The target is a putative low molecular weight protein-tyrosine-phosphatase from bacteria, and the binder is a 123-residue nanobody.

Target sequence: MKKILFVCLGNICRSPAAEGVFKAKLTEQGLESDYVVDSAGTSGWHIGERADGRMIKSAAQRNYDLQSRSRKVLDSDFDEFELIIAMDRSNVRNLQKMGGGRKHRANCFLMTDFCQKYKGVEEVPDPYYDGEEGFSHVLDLLEDACDELIKRLEAKEL

Starting nanobody: EVQLLESGGGEVQPGGSLRLSCAASGFTFSKAYMSWYRQAPGKQREWVSTINPDGITNYAESVKGRFTISRDNAKNTLYLQMSSLRAEDTAVYYCATELLPYEGGDLYLYDYWGQGTLVTVKP

Structure prediction before any mutation:
């Protein structure tokens, strides 16, 4: 059983979408029972909220059903999850502050490290203040990265 | 310097009410998300409620309908009105905020916590 946590700032746009995309791709491959997939935010600003309505709408157009409720990253997440996947460098820095003072199980990666089609893109940008194209671009990046992420996880290369 | 100072804790009978206050200074209070957390003996700190700059609120399921978060931006004060208190509400209650001060060209999230105020609901 592999445990994967997707993280962004608020857990209402990028990380719920990453969770939704990853879960959908696992289901398509018959792998959903081999994984525990969750998402969380480095901030607690939106705890209890569903994903942003614009992200839900964009995801639904691609048949992704985003059901998560925002939560803040917990200290216990660093021991519970094998991989923590951050959306941008600010997320990585905050995760290091939260968990970096002790030994733990989790390895932290940047989501775009797995992109194959979008190799020049270094971060999954925060679409919160963007138009509809920003949310679609986030999904393009996540689909690209999730394909490679699953491939490497199934090959035991992580 | 960011400071958060909670007050209003004490002992109360089951079913009783208390109002907690948090005096805030050192940041632009009216633009901040403000939260209450609590920590019972032997348990992890848990989120209770958040109010955003526009006054929109959210609550943990365990306190919905019994607790009301509010803010007074003129007084830089956060409140938690607690009603129908139960033994499981016994905890140290913390005022908290998360700020993104602009330093070094990177956004870095900082957590600030008060020292807490004890609420004890008698058996």
């Amino acid at each position: 059983m592999k445990k994967i946590l997707f993280v962004c700032l608020g857990n209402i746009c990028r990380s719920p979408a990453a969770e939704g995309v990853f879960k959908a791709k696992l289901t398509e491959q018959g792998l959903e029972s081999d994984y525990v997939v969750d998402s969380a935010g480095t901030s607690g600003w939106h705890i209890g909220e569903r994903a942003d309505g614009r992200m839900i709408k964009s995801a639904a157009q691609r048949n992704y059903d985003l059901q998560s409720r925002s939560r803040k990253v917990l200290d216990s997440d660093f021991d519970e999850f094998e991989l923590i996947i951050a959306m941008d460098r600010s997320n990585v820095r905050n995760l290091q502050k939260m968990g970096g003072g002790r030994k733990h199980r989790a390895n932290c990666f940047l989501m775009t490290d797995f992109c194959q089609k979008y190799k020049g893109v270094e971060e999954v940008p925060d679409p919160y203040y963007d138009g509809e194209e920003g949310f679609s671009h986030v999904l393009d990046l996540l689909e690209d990265a999730c394909d490679e992420l699953i491939k490497r996880l199934e090959a035991k290369e992580l | 310097e960011v400071q958060l100072l909670e007050s209003g804790g004490g002992e109360v009978q089951p079913g009783g009410s208390l109002r907690l206050s948090c005096a805030a200074s050192g940041f632009t209070f009216s633009k901040a998300y403000m939260s209450w957390y609590r920590q019972a003996p032997g348990k992890q700190r848990e989120w209770v409620s958040t109010i955003n700059p526009d006054g929109i609120t959210n609550y943990a399921e365990s306190v919905k309908g019994r607790f009301t978060i509010s803010r007074d931006n003129a007084k830089n004060t956060l409140y938690l009105q607690m009603s129908s208190l139960r033994a499981e509400d016994t905890a140290v209650y913390y005022c908290a905020t998360e700020l993104l001060p602009y330093e070094g060209g990177d956004l870095y999230l900082y957590d600030y916590w008060g020292q807490g105020t004890l609420v004890t609901v008698k058996p």

Numbering is sequential along each chain and follows no antibody scheme. The site on the target combines loop residues (L9, T42 to W45, I47 to E49, K72 to L74) with helical ones (S76, E80, R93, N94, K97, M98). All structures and binding effects described here are computed, not measured. Each mutant is made by editing the baseline, the best nanobody so far, and is compared with it.

## Mutant 1

The edits are N to D at position 58 in CDR2, and L to R at 100 and L to E at 109 in CDR3. N58 hydrogen-bonds to the backbone of target I47, and L100 rests on target W45. L109 lies against target L9, T42 and S43, while its backbone hydrogen-bonds to N94 and K97.

The model says these edits greatly weaken the interface. No reliable bound structure emerges. Burying a charge at 109 may be costly, but the effects cannot be separated.

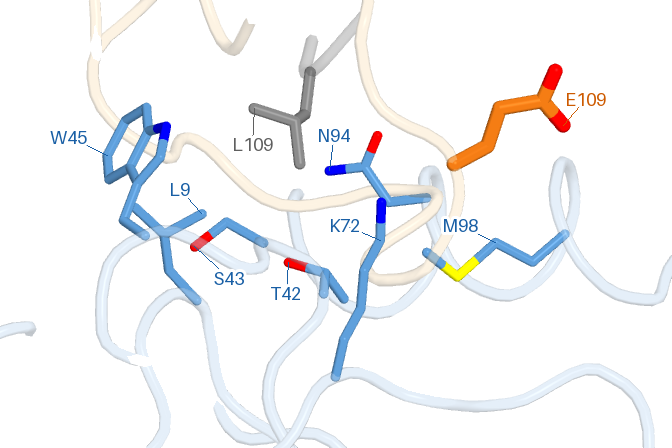
L to E at 109, overlaid on the baseline pose near target L9, T42 and S43, with the old side chain gray, the new one orange and target residues blue. Here and below, any dashes link polar atoms that lie close in one sampled model; the text goes by what most predictions agree on, which may be fewer bonds.

## Mutant 2

The edit is E to M at position 98 in CDR3. The glutamate forms a salt bridge with target K72, hydrogen-bonds to the G44 backbone and contacts S43 and W45.

Against the target, this makes for a much worse predicted binder, which cannot be placed with confidence. Methionine offers similar length without a carboxylate, so charge and hydrogen bonding likely matter here.

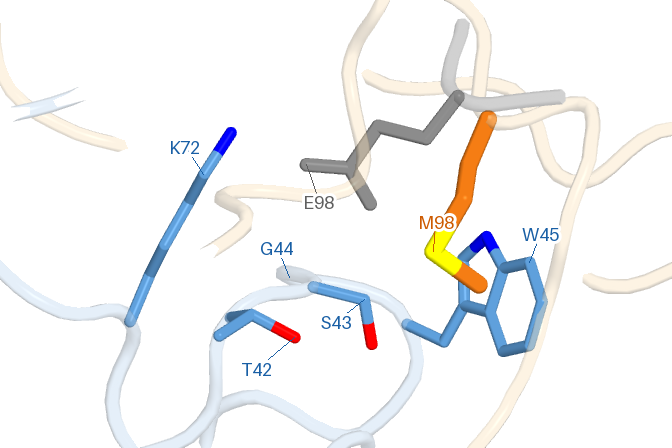
E to M at 98, overlaid on the baseline pose near target S43, G44 and K72.

## Mutant 3

The CDR3 edits are D to E at position 106 and L to F at 107. D106 forms a salt bridge with target R93, and the L107 backbone hydrogen-bonds to target S90.

Relative to the baseline, the mutant is predicted to bind better, and both edits are carried forward. Both interactions persist, and binder Q44 gains a hydrogen bond to target S76. The longer acid may reach R93 more comfortably, although neither edit can be credited alone.

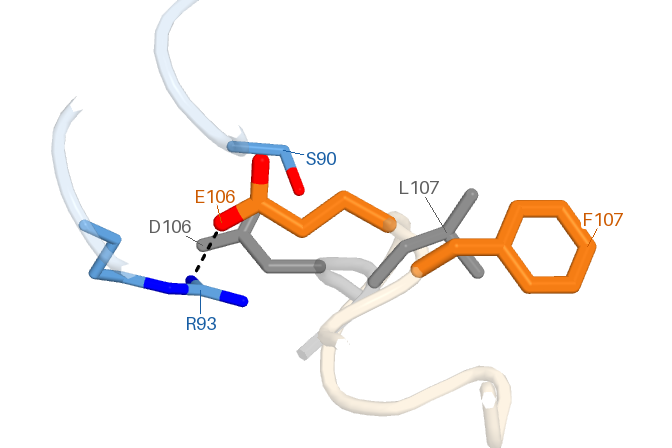
D to E at 106 and L to F at 107, with target S90 and R93.

## Mutant 4

The edit is Y to V at position 108 in CDR3, where the tyrosine leans on target R93.

In the model, valine greatly strengthens the interface, and this mutant becomes the baseline. V108 touches target R93 and K97. Binder Y110 now also meets K97, and E106 hydrogen-bonds to the target S90 backbone, though it nears the like-charged target E123. The smaller residue may let this version of the loop settle against the helix.

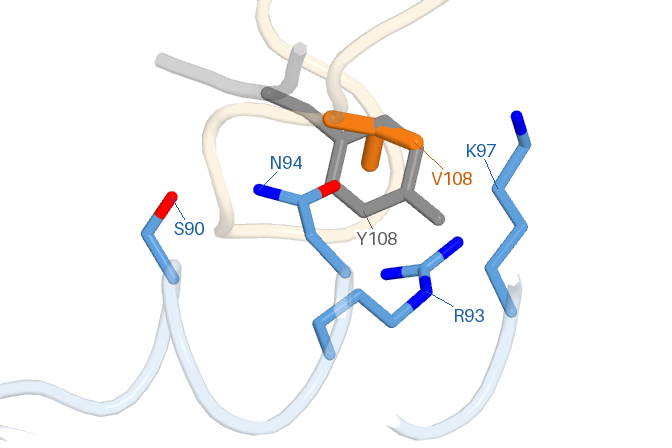
Y to V at 108, with target R93, N94 and K97.

## Mutant 5

The CDR3 edits are P to R at position 101, V to Y at 108 and L to F at 109. P101 has no lasting target contact. V108 touches target R93 and K97, and the L109 side chain meets target T42 and S43.

Together these make for a better predicted binder, which becomes the baseline. R101 also lacks a steady partner, while Y108 adds target N94 and F109 reaches target L9. Binder Y33 gains a hydrogen bond to the target G44 backbone, and binder Y37 meets target L74. The phenyl ring may fill its space better, but this comparison cannot apportion the gain.

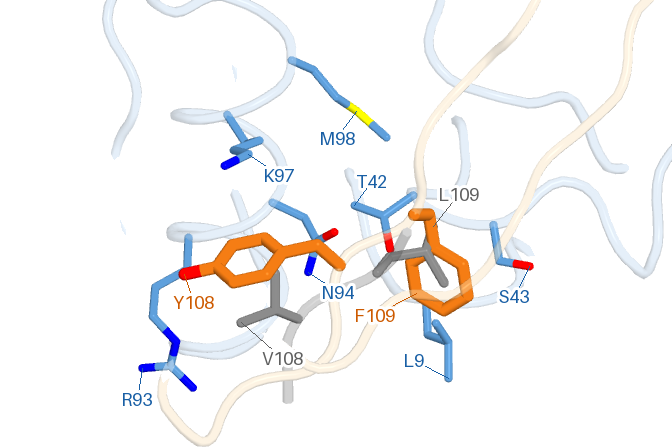
L to F at 109 and V to Y at 108, with target L9, T42, S43, R93 and K97.

## Mutant 6

The edit is F to L at position 107, whose backbone now hydrogen-bonds to target N94.

The mutant is expected to bind about as well as the baseline, which keeps F107. Leucine makes the same bond, suggesting that the main chain does the work here.

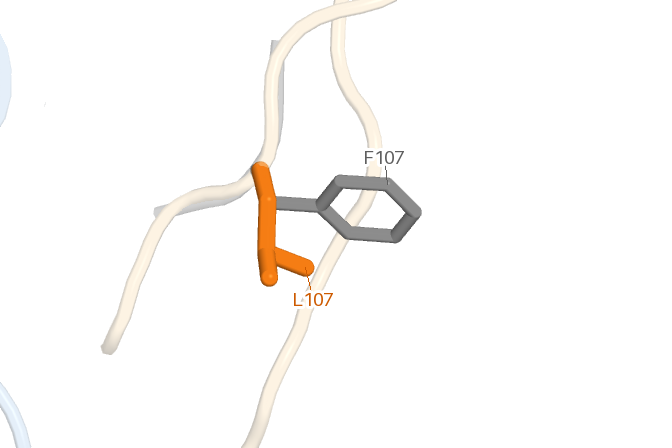
F to L at 107, with no target residue near enough to draw.

## Mutant 7

The edit is E to H at position 98. The glutamate pairs with target K72 and hydrogen-bonds to S43 and the G44 backbone.

The model says histidine weakens the interface, so E98 stays. H98 touches target G44 and K72 without the salt bridge or hydrogen bonds, and binder Y33 loses its hold on G44. As with methionine, the missing carboxylate is the likely cause.

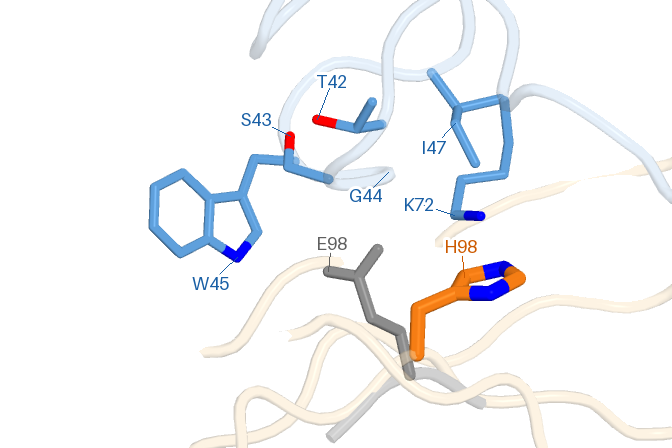
E to H at 98, with target S43, G44 and K72.

## Mutant 8

The edits are Y to S at position 33 in CDR1, and F to S at 109 and D to Y at 111 in CDR3. On the target, Y33 engages G44 and W45, F109 sits against L9, T42 and S43, and D111 forms a salt bridge with K72.

The combination makes for a far worse predicted binder and is discarded. No dependable complex is obtained, plausibly because aromatic packing and a charge pair disappear together.

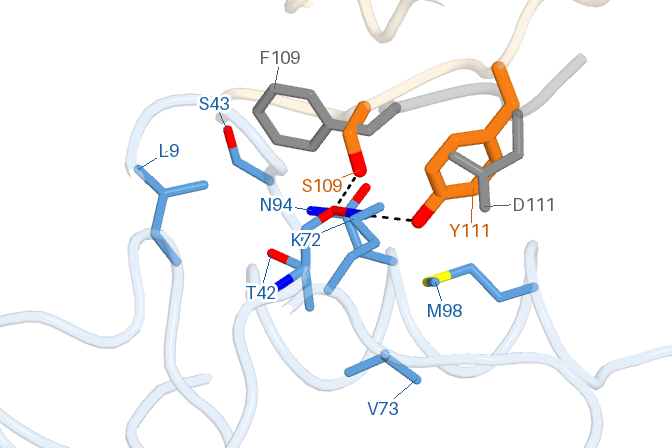
F to S at 109 and D to Y at 111, with target L9, T42, S43 and K72.

## Mutant 9

The edit is D to N at position 111, where the aspartate pairs with target K72.

Relative to the baseline, predicted binding is much worse, and D111 stays. Asparagine still touches K72, but a hydrogen bond replaces the salt bridge. Binder Y33 and P53 also lose target G44 and W45, respectively. Because the side chain hardly changes shape, the negative charge appears to be what counts.

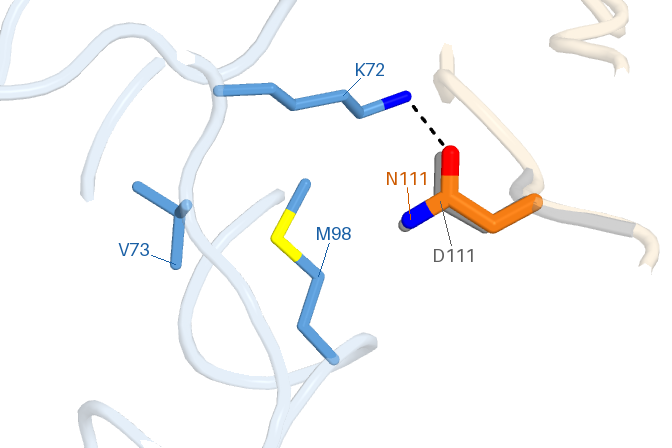
D to N at 111, with target K72, V73 and M98.

## Mutant 10

The edits are F to P at position 107 and F to D at 109. Both residues hydrogen-bond to target N94 through their backbones, and the F109 ring meets target L9, T42 and S43.

In the model, the pair weakens the interface severely and is dropped. P107 only grazes N94, while D109 keeps its backbone bond but loses the packing. Proline may distort the loop, and aspartate probably suits the ring's surroundings poorly.

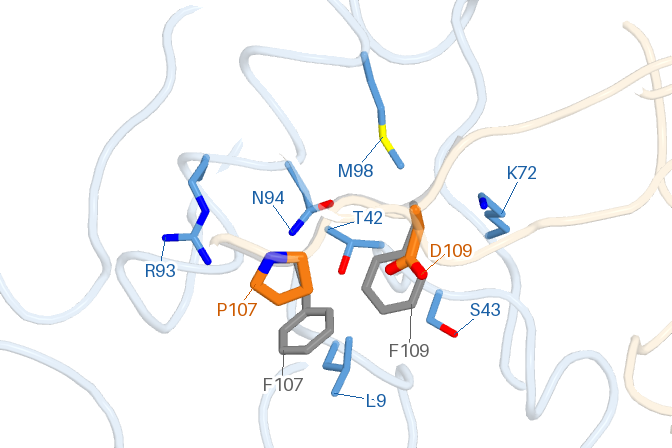
F to P at 107 and F to D at 109, with target L9, T42, S43 and N94.

## Mutant 11

The edit is K to N at position 31 in CDR1, where lysine just brushes target W45.

This makes for an essentially unchanged binder in the prediction, and the baseline keeps K31. Asparagine's contact is equally faint, so the position seems peripheral.

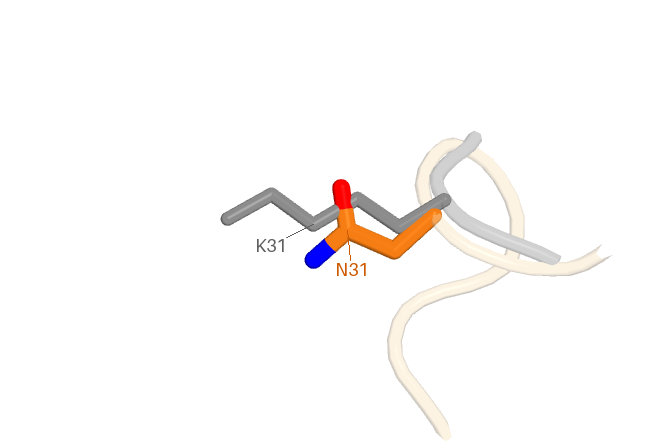
K to N at 31, with no target residue within drawing distance.

## Mutant 12

The edits are Y to V at position 33 and Y to N at 108. Y33 hydrogen-bonds to the target G44 backbone and rests on W45. Y108 lies along target R93, N94 and K97.

The mutant is expected to bind far worse than the baseline and is set aside. Its placement is uncertain. Valine cannot supply tyrosine's reach or hydroxyl, and asparagine offers little nonpolar surface, so either edit could be responsible.

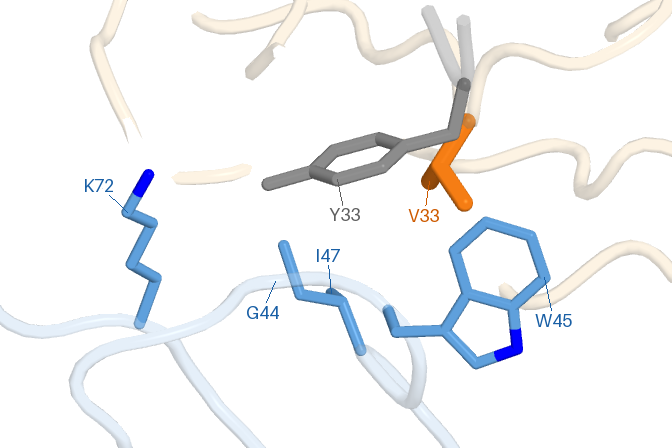
Y to V at 33, with target G44, W45 and I47.

## Mutant 13

The edit is Y to W at position 110 in CDR3. The tyrosine lies against target K97 and hydrogen-bonds to it.

The model says tryptophan weakens the interface, so Y110 stays. W110 still touches K97 but without the hydrogen bond, and binder F107 loses its bond to target N94. The missing hydroxyl or the added bulk may explain this.

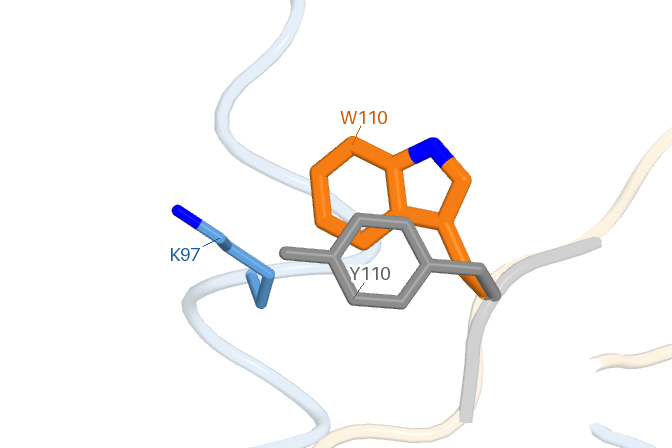
Y to W at 110, with target K97.

## Mutant 14

The edit is F to A at position 109, whose ring contacts target L9, T42 and S43.

Alanine makes for a much worse predicted binder and is not kept. No convincing binding mode is found. A methyl group presumably leaves the ring's space unfilled.

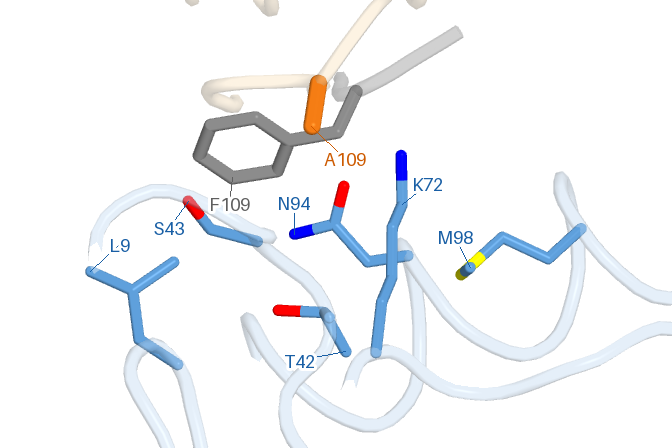
F to A at 109, with target L9, T42 and S43.

## Mutant 15

The edit is F to L at position 109, exchanging the ring beside target L9, T42 and S43 for the starting residue.

Relative to the baseline, computed binding is far worse, so F109 stays. Leucine touches target S43 and W45 but not L9 or T42. Binder Y33 and Y37 lose the contacts with target G44 and L74 that appear in mutant 5. This isolates the value of phenylalanine and suggests that shape matters beyond hydrophobicity.

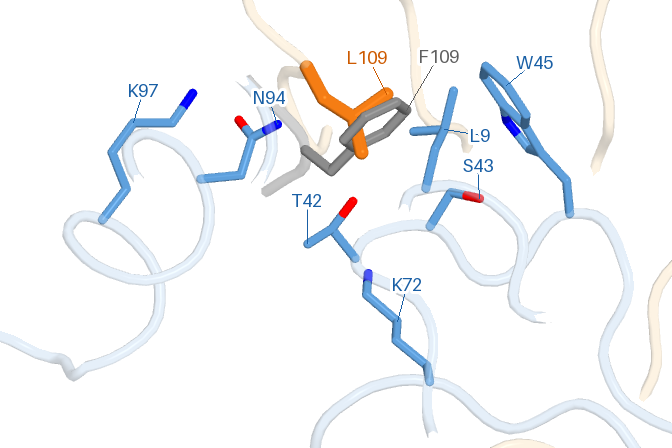
F to L at 109, with target L9, T42, S43 and W45.

## Mutant 16

The edits are E to K at position 98, Y to V at 108 and D to E at 111. E98 and D111 both pair with target K72, and Y108 contacts target R93, N94 and K97.

In the model, these edits sharply weaken the interface, and the baseline stands. No trustworthy complex results. Repulsion between binder K98 and target K72 is plausible, but the other edits may contribute.

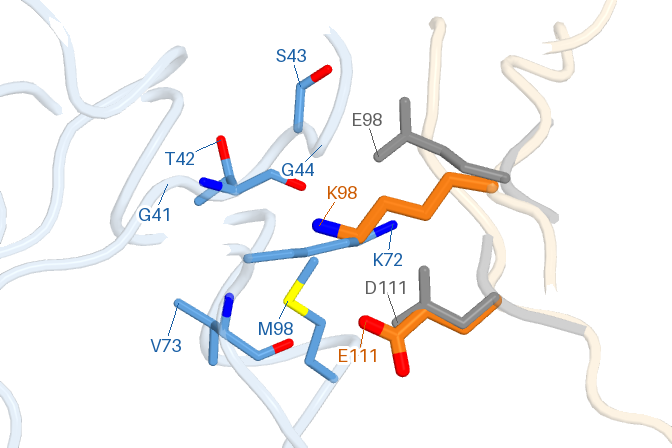
E to K at 98 and D to E at 111, overlaid on the baseline pose near target S43, G44 and K72.

## Mutant 17

The edits are N to D at position 52 in CDR2 and F to Y at 109. N52 lightly touches target W45, and F109 sits against target L9, T42 and S43.

The pair makes for a far worse predicted binder and is not adopted. D52 has no persistent contact, Y109 loses target T42, and binder Y33 and P53 lose target G44 and W45. The added hydroxyl may fit poorly, though an effect of the new charge cannot be excluded.

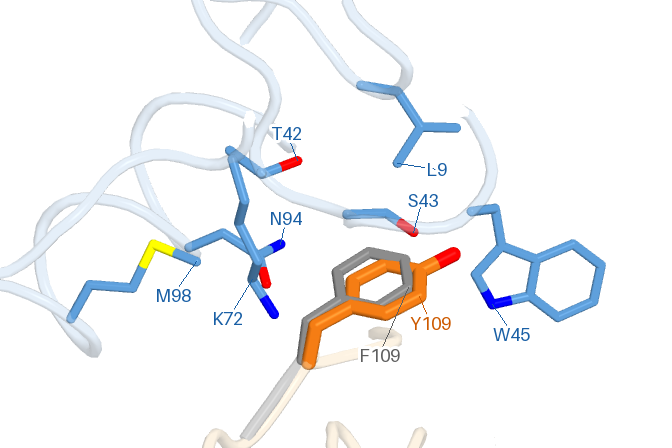
F to Y at 109, with target L9, T42 and S43.

## The resulting design

The best design overall is mutant 5, predicted to bind far better than the start. It carries P to R at position 101, D to E at 106, L to F at 107 and L to F at 109.

Final nanobody: EVQLLESGGGEVQPGGSLRLSCAASGFTFSKAYMSWYRQAPGKQREWVSTINPDGITNYAESVKGRFTISRDNAKNTLYLQMSSLRAEDTAVYYCATELLRYEGGEFYFYDYWGQGTLVTVKP

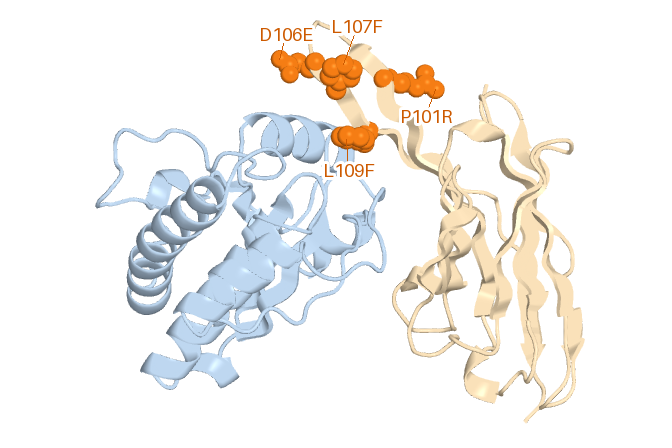
The whole final complex, with the target pale blue, the binder pale orange and side chains that differ from the start as orange spheres.

The predictions favor an interface carried mainly by CDR3. They call for phenylalanine at 109 against target L9, T42 and S43, and for acids at 98 and 111 to pair with target K72. Along the target helix, binder E106 pairs with R93 and E103 with K97, and tyrosine at 110 is preferred to tryptophan. Position 108 is less settled: valine is strongly favored alongside L109, whereas the best design has tyrosine, and the two are not compared alone alongside F109.

Outside CDR3, binder Y33 holds target G44 and W45, although its contribution is never isolated. Positions 31 and 107 tolerate asparagine and leucine, respectively. The clearest things to avoid, by these predictions, are removing either negative charge beside target K72 and replacing the phenyl ring at 109 with a smaller aliphatic side chain. Polar replacements at 109 also fare badly, though they appear only together with other edits.